User: The target is a PIN family toxin from a Burkholderiales toxin-antitoxin system, possibly just one domain of it. The binder is a nanobody.

Target sequence: MKPALRVVLDTNVVLSALVFGGGPAARVRSGWQSRRIVPLASSATVGELLRVLAYPKFKLTANAQEDLLADYLPYVQIVKIPNSPPIVPPCRDPFDLPFLHLAIAGKARALVSGDKDLLVLDGAPGLCRVFAVEAFCREVLGE

Starting nanobody: DVQLQASGGGSVQAGGSLRLSCVASQNIEQRFVPGWYRQVPGSQRERVALIVYAFPIIAGSVEGRFTISRDNAKNSIYLQMNNLKPEDSAVYYCRARSFQSYWGQGTQVTVSS

Structure prediction before any mutation:
Amino acid sequence: MKPALRVVLDTNVVLSALVFGGGPAARVRSGWQSRRIVPLASSATVGELLRVLAYPKFKLTANAQEDLLADYLPYVQIVKIPNSPPIVPPCRDPFDLPFLHLAIAGKARALVSGDKDLLVLDGAPGLCRVFAVEAFCREVLGE
Amino acid sequence: DVQLQASGGGSVQAGGSLRLSCVASQNIEQRFVPGWYRQVPGSQRERVALIVYAFPIIAGSVEGRFTISRDNAKNSIYLQMNNLKPEDSAVYYCRARSFQSYWGQGTQVTVSS
């Protein structure tokens, strides 16, 4: 039995996979449902997901938010980030730091994002590969 | 399989407080969405509060009066109910939602005017 691949999914990837039913994000969701991947999360990234799910523009009732969380959280592994967080590559957007801390502290094999500020870090020493969603599906999930 | 044991209900006058407890038979820190629900006979169960990891989500009808908390070492979640009103009278259930839902047996809360 192969161990599940440890991955960090940025908030927009998770949101797209939970809210929208098609495309590469749906293939990522299928990956965690089948236990091919284990999404990692931290306190900071969980908090961000909860805030984003509550945005009025998504028009999600509280019941719908609960249902979406129940389709994700049972598959997630929570990682405790040290108070002295790991050293990360320089990044332009401080809101991206929690994903970098999580990827390193959680020993992720991949970080999946559509954010150019994260994607530019692919290849940085000490960091896993960084994939756009479609590339992750094609190159890692073999789809 | 997760077993949940709810306790702490009782009778109280309006304006009073109660604290409900729910003890799980295993750790529910990860992979679960724990919460409290309530039901008046003849009505659907309504969500009162959830706690996602460390983040509470409180129903608007009880916001400012109820708080949810957890003690992961004791596999427990709690509902602190302050400034209780007669309309809060119900059977309160804890739930740990994962791949399926696990429910406690319920504890009666009765608030007299």
């Amino acid at each position: 039995m192969k161990p599940a691949l440890r991955v960090v999914l940025d908030t927009n990837v998770v949101l797209s996979a939970l809210v929208f039913g098609g495309g590469p994000a749906a293939r990522v969701r299928s990956g965690w449902q089948s236990r091919r991947i284990v999404p990692l999360a931290s306190s900071a990234t969980v908090g961000e997901l909860l805030r984003v799910l509550a945005y009025p523009k998504f028009k999600l009732t509280a019941n719908a938010q609960e249902d979406l969380l129940a389709d994700y959280l049972p598959y997630v592994q929570i990682v405790k980030i040290p108070n002295s967080p790991p050293i990360v590559p320089p990044c332009r957007d401080p809101f991206d730091l929690p994903f970098l801390h999580l990827a390193i502290a959680g020993k992720a094999r991949a970080l999946v994002s559509g954010d150019k500020d994260l994607l530019v870090l692919d290849g940085a020493p000490g960091l896993c590969r960084v994939f756009a969603v479609e590339a992750f599906c094609r190159e890692v999930l073999g789809e | 399989d997760v077993q949940l044991q709810a306790s702490g209900g009782g009778s109280v006058q309006a304006g009073g407080s109660l604290r409900l407890s729910c003890v799980a038979s295993q750790n529910i820190e990860q992979r679960f969405v724990p919460g409290w629900y309530r039901q008046v006979p003849g009505s659907q169960r309504e969500r009162v509060a959830l706690i996602v990891y460390a983040f509470p989500i409180i129903a608007g009808s009880v916001e400012g009066r109820f708080t949810i908390s957890r003690d992961n070492a004791k596999n427990s979640i709690y509902l602190q109910m302050n400034n209780l009103k007669p309309e809060d009278s119900a059977v309160y259930y804890c739930r740990a939602r994962s791949f399926q839902s696990y429910w406690g047996q319920g504890t009666q809360v009765t608030v007299s005017s």

Where do they meet?

Model: On a largely helical surface of the target, including S43 to L50 and A62 to Y75, with nearby loop residues such as I78. Numbering runs sequentially along each chain, without an antibody scheme. All structures and outcomes here are computed, not measured. Each variant is compared with the reference, the best design so far.

User: With Q to N at position 30, V to T at position 52 and S to N at position 98, does the binder become less sticky?

Model: Yes, far less sticky by prediction, so the starting design remains the reference. There, binder Q30 hydrogen-bonds to the backbone of target I78, V52 rests against target L50 and L73, and S98 grazes target P74. The variant has no reliable pose. A hydroxyl beside those leucines may be unwelcome, but no single change can be blamed.

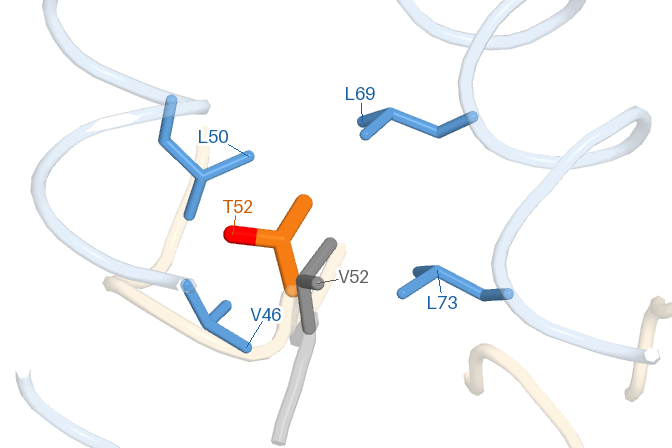
V to T at position 52, overlaid on the earlier pose near target V46, L50, L69 and L73, with the old side chain gray, the new one orange and target residues blue. Each close-up shows one of several predicted models, with close polar atoms joined by dashes; a bond that most other predictions lack is treated as absent in the text.

User: Would a variant with R to T at position 31 bind less well than the reference?

Model: Yes, it is predicted to bind less well and is dropped. R31, in CDR1, lies against target P74 and hydrogen-bonds to its backbone. With threonine, the binder cannot be placed confidently. This design may rely on arginine's reach, though that need not hold in other surroundings.

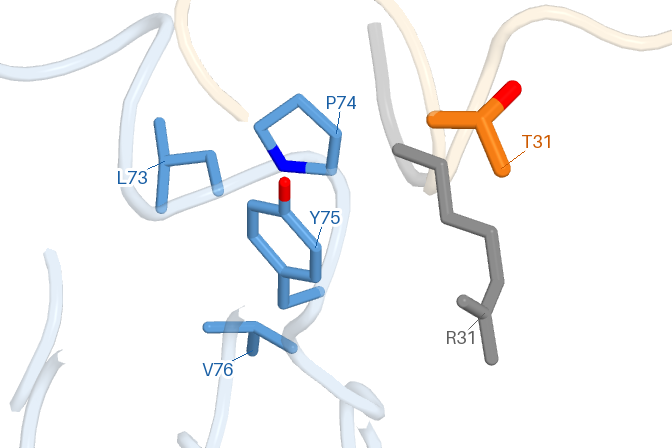
R to T at position 31, beside target L73, P74, Y75 and V76.

User: What would you expect Y to L at position 53 to do to binding strength?

Model: Probably strengthen it, so this variant becomes the reference. In CDR2, tyrosine touches target S43 and I78, whereas leucine sits against V46 and I78. A compact aliphatic side chain seems to suit that hydrophobic pair, even though binder Q30 loses its hydrogen bond to I78.

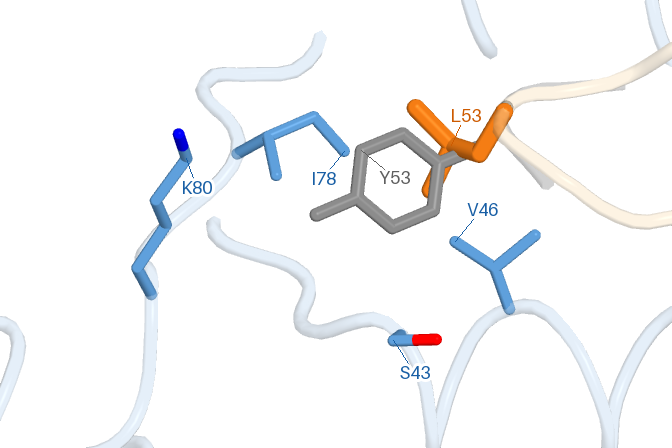
Y to L at position 53, among target S43, V46, I78 and K80.

User: Does V to Q at position 33 weaken or strengthen binding?

Model: It sharply weakens predicted binding, and the reference stands. V33, in CDR1, only brushes target L73, and the glutamine variant has no dependable pose. So slight a contact does not explain the loss. The longer, polar side chain may not fit the loop as it stands.

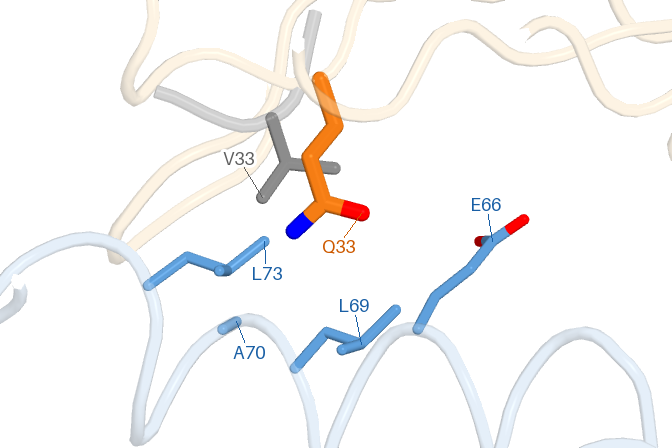
V to Q at position 33, near target E66, L69, A70 and L73.

User: How does F to H at position 55 alter recognition of the target?

Model: Modelled recognition improves, and the change is kept. Phenylalanine in CDR2 lies across target S43, V46, G47 and L50. Histidine still covers the last three and hydrogen-bonds to the side chain and backbone of S43. A ring with polar nitrogens appears to match this partly polar patch, although binder V52 loses contact with target L73.

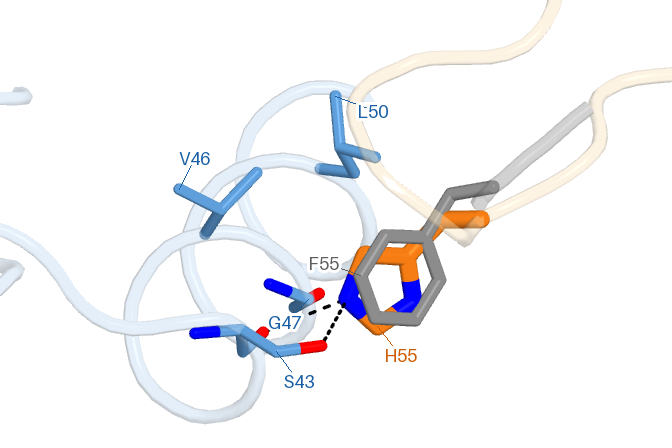
F to H at position 55, against target S43, V46, G47 and L50.

User: How does S to T at position 98 look for binding?

Model: Poor; predicted binding deteriorates, so serine stays. Both residues, in CDR3, merely skim target A70 and P74. Elsewhere, binder R31 stops resting on P74 and R97 loses its salt bridge to target E66. Threonine's branching may disturb the neighbouring loops.

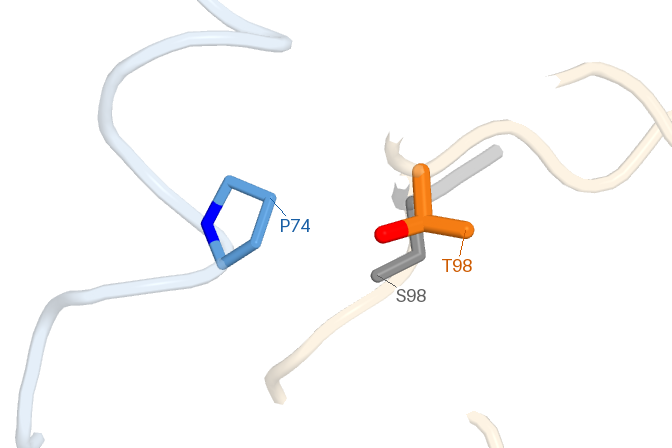
S to T at position 98, next to target P74.

User: With L to F at position 53, does the binder become less sticky?

Model: Yes, it is expected to be less sticky, and the reference keeps leucine. Phenylalanine retains target I78 but trades V46 for S42 and S43. Like the original tyrosine, it meets serine and misses the valine, which suggests leucine's shape matters more than hydrophobic bulk.

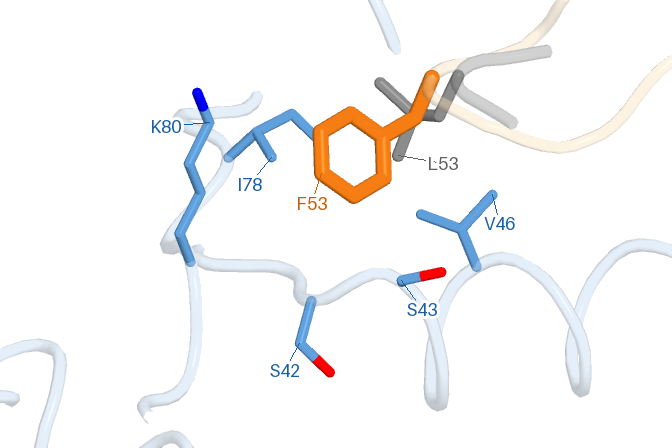
L to F at position 53, among target S42, S43, V46, I78 and K80.

User: Would a variant with A to D at position 54 bind less well than the reference?

Model: No, it is predicted to bind better and becomes the new reference. Alanine in CDR2 hardly reaches target S43, while aspartate hydrogen-bonds to it. Binder L53 also gains contact with S43. A carboxylate is a good acceptor for a serine hydroxyl, which plausibly explains the gain.

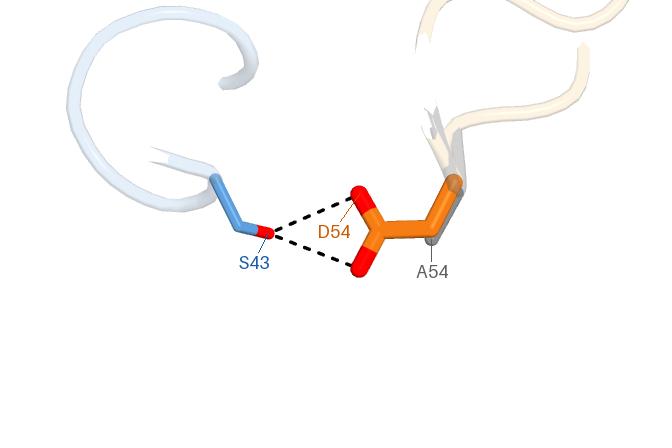
A to D at position 54, beside target S43.

User: What would you expect from F to T at position 32, V to Q at position 33 and S to G at position 98 together?

Model: Probably stronger binding, and all three are carried forward. F32 has no lasting target contact, while T32 grazes target L73. Where valine only brushes L73, Q33 lies against target E66 and L69 and hydrogen-bonds to the E66 backbone. G98, like serine, skims target A70 and P74.

Binder R31 gains contact with target L73 and V76, including a hydrogen bond to the V76 backbone. A few interactions go, among them the salt bridge from binder R97 to E66. Since Q33 alone fares so badly in an earlier reference, the smaller residues at 32 and 98 may make room for it, but no change can take individual credit.

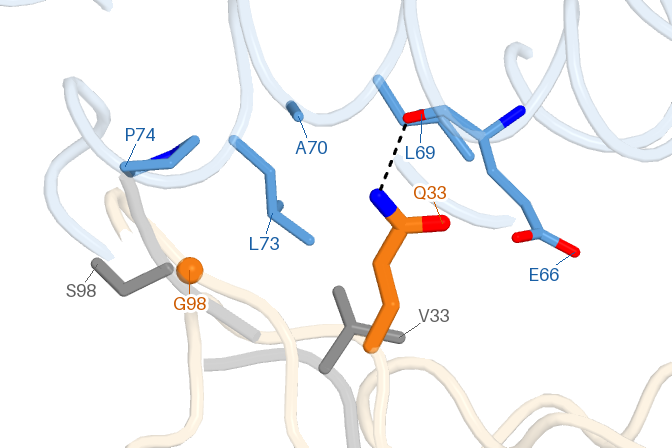
V to Q at position 33 and S to G at position 98, near target E66, L69, A70, L73 and P74.

User: Does S to D at position 101 weaken or strengthen binding?

Model: Neither; predicted binding is steady, and the reference is unchanged. Neither side chain at this CDR3 position keeps contact with the target, so the added charge seems to have little to act on.

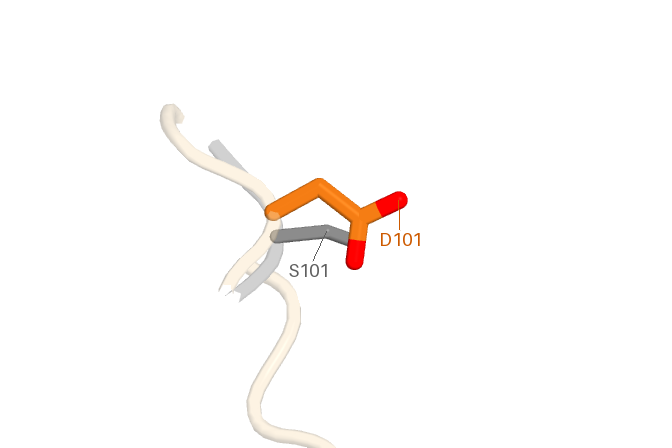
S to D at position 101, with no target residue close enough to draw.

User: How does R to P at position 97 alter recognition?

Model: Predicted recognition worsens, so arginine stays. R97, in CDR3, rests on target D67 and A70 and forms a salt bridge with D67. Proline makes no stable contact, and binder F99 also comes away from target P74 and Y75. Besides removing the charge, proline's constrained backbone may reshape the loop.

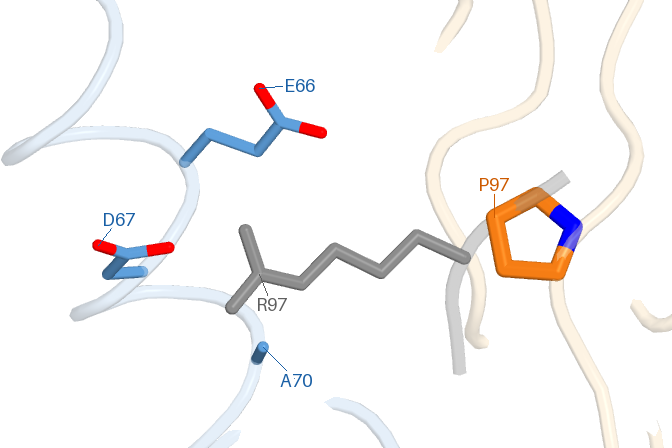
R to P at position 97, near target E66, D67 and A70.

User: How does R to M at position 31 look for binding?

Model: Unremarkable, with predicted binding about the same, so it is not adopted. Arginine touches target L73, V76 and I78 and hydrogen-bonds to the backbone of P74 and V76. Methionine holds none of this, and binder R97 slips off target D67 and A70 apart from its salt bridge. However, binder T32 settles against target L73 and P74, and L53 against S43, which may compensate.

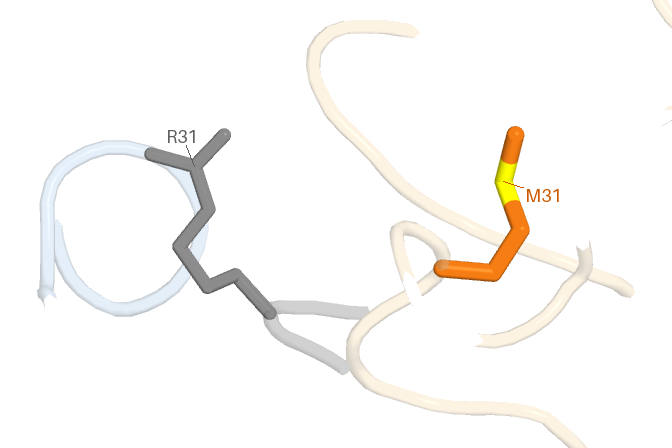
R to M at position 31, with the old binder overlaid on the new pose and no target residue near enough to draw.

User: With L to R at binder position 50, does the binder become less sticky?

Model: No, it is modelled as about equally sticky, and the reference keeps leucine. Both side chains in CDR2 lean on target E66, and arginine forms no salt bridge despite its charge. Binder R47 gains a hydrogen bond to target N63 and V52 reaches target L69, without a net predicted benefit.

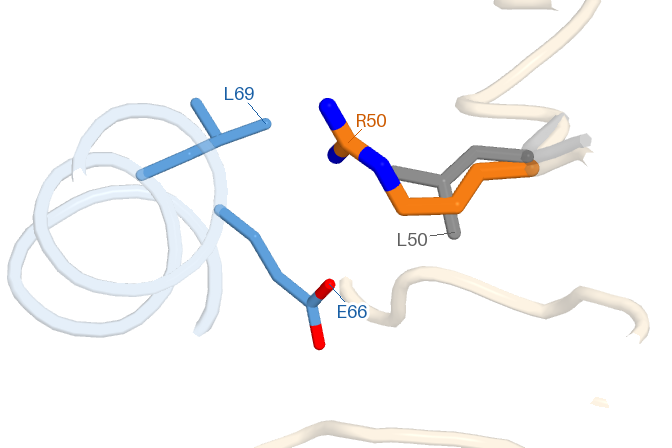
L to R at binder position 50, beside target E66 and L69.

User: Would a variant with R to E at position 31 bind less well than the reference?

Model: No, about as well by prediction, and the reference stands. Glutamate loses all of arginine's contacts, while binder T32 again moves against target L73 and L53 against S43. Even charge reversal is tolerated. Given the earlier loss with threonine, the importance of R31 may depend on its neighbours, including T32.

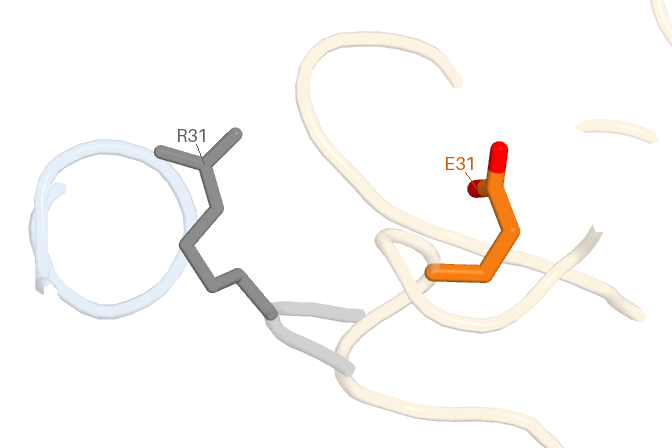
R to E at position 31, with the old binder overlaid on the new pose and no target residue within drawing range.

User: What would you expect from Q to I at position 30, H to S at position 55 and R to K at position 97?

Model: Probably much weaker binding, so none is kept. Either residue at 30 only grazes target I78. K97 preserves the salt bridge to target D67, touching E66 in place of A70. S55 loses histidine's hydrogen bonds to target S43 and G47 and its close fit over V46, G47 and L50. That makes position 55 the likeliest cause, though the variant does not isolate it.

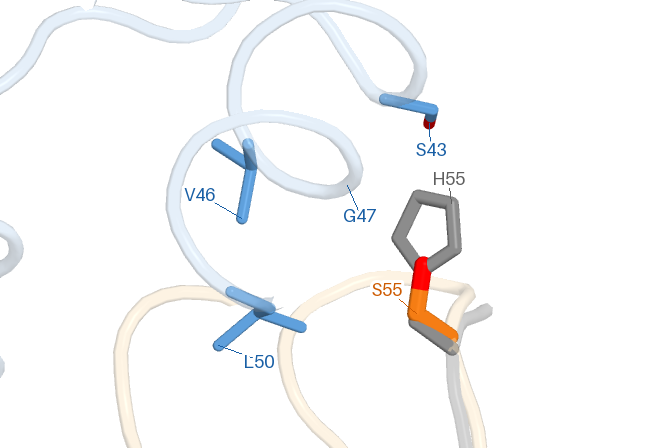
H to S at position 55, facing target S43, V46, G47 and L50.

User: Does P to L at position 34 weaken or strengthen binding?

Model: It strengthens predicted binding, giving a new reference. Neither residue at this CDR1 position has a steady target contact, so the contacts do not explain the gain. Replacing proline may relax the backbone beside binder Q33 or improve the nanobody's internal packing.

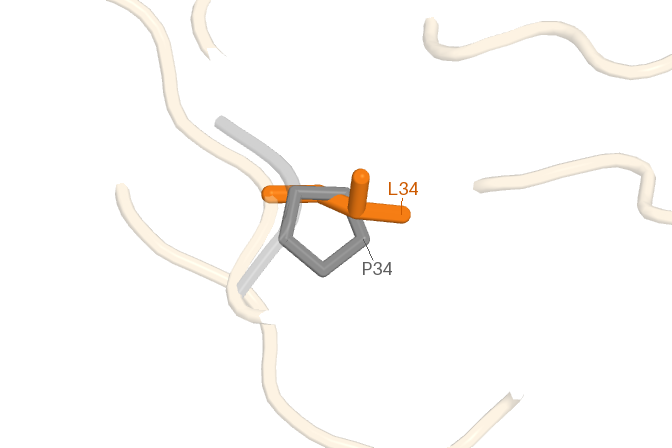
P to L at position 34, with no target residue close enough to show.

User: How do R to L at position 31, I to S at position 57 and R to H at position 97 alter recognition?

Model: Computed recognition worsens, and the reference stays. L31 gives up arginine's contacts along target L73 to I78. S57, in CDR2, loses isoleucine's hydrophobic contact with target L50. H97 touches target E66 and A70 but lacks the salt bridge to D67. Because other replacements at 31 are tolerated alongside T32, positions 57 and 97 are the stronger suspects, though neither is isolated.

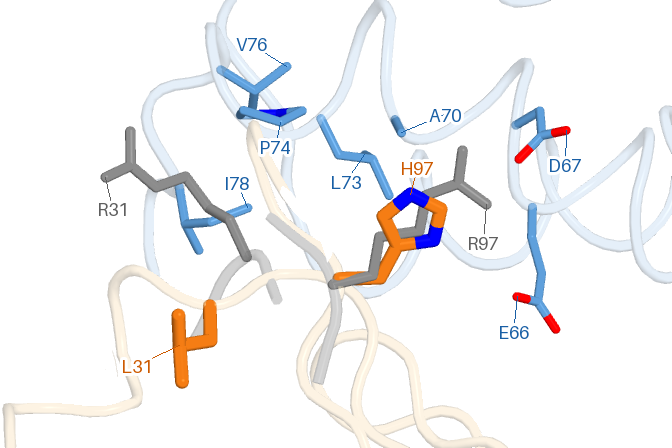
R to H at position 97 and R to L at position 31, near target E66, D67, A70, L73, P74, V76 and I78.

User: How does F to L at position 99 look for binding?

Model: Unremarkable; predicted binding is essentially unchanged, so phenylalanine stays. Both side chains in CDR3 lie against target P74 and Y75, suggesting that this spot takes a hydrophobic residue without needing a ring.

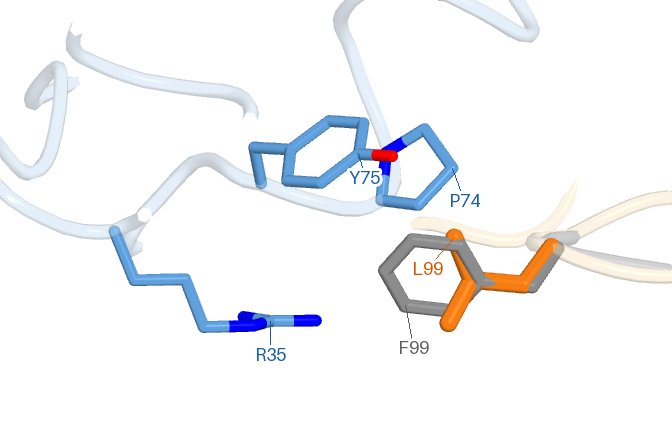
F to L at position 99, near target R35, P74 and Y75.

User: Which design is best overall?

Model: The reference carrying T32, Q33, L34, L53, D54, H55 and G98. It is predicted to bind far better than the start, with a confidently modelled interface.

Its sequence: DVQLQASGGGSVQAGGSLRLSCVASQNIEQRTQLGWYRQVPGSQRERVALIVLDHPIIAGSVEGRFTISRDNAKNSIYLQMNNLKPEDSAVYYCRARGFQSYWGQGTQVTVSS

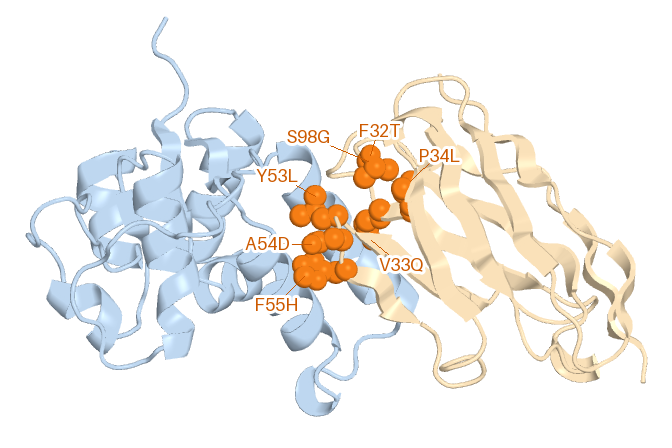
The whole final complex, with the target pale blue, the binder pale orange and side chains that differ from the start as orange spheres.

User: What does this target want from a binder?

Model: In CDR2, the predictions favor leucine at 53 against target V46 and I78, a hydrogen-bond acceptor at 54 for target S43, and histidine at 55 to combine ring packing with polar bonds. Binder V52 and I57 cover target L50.

Target E66 and D67 are met by positive and polar side chains. Binder R47 and R95 form salt bridges with E66, and Y37 hydrogen-bonds to it, though these three are never varied. R97 pairs with D67, and a hydrophobic residue at 99 covers target P74 and Y75. Q33 is favored in the company of T32 and G98, and leucine beats proline at 34. Position 31 tolerates substitution in that later setting despite its extensive contacts.

The predictions argue against aromatic rings at 53, proline at 97, threonine at 98 and glutamine at 33 introduced alone. Less certainly, they disfavor shrinking 55 or 57 to serine. Extra charge at binder positions 50 or 101 brings no predicted gain.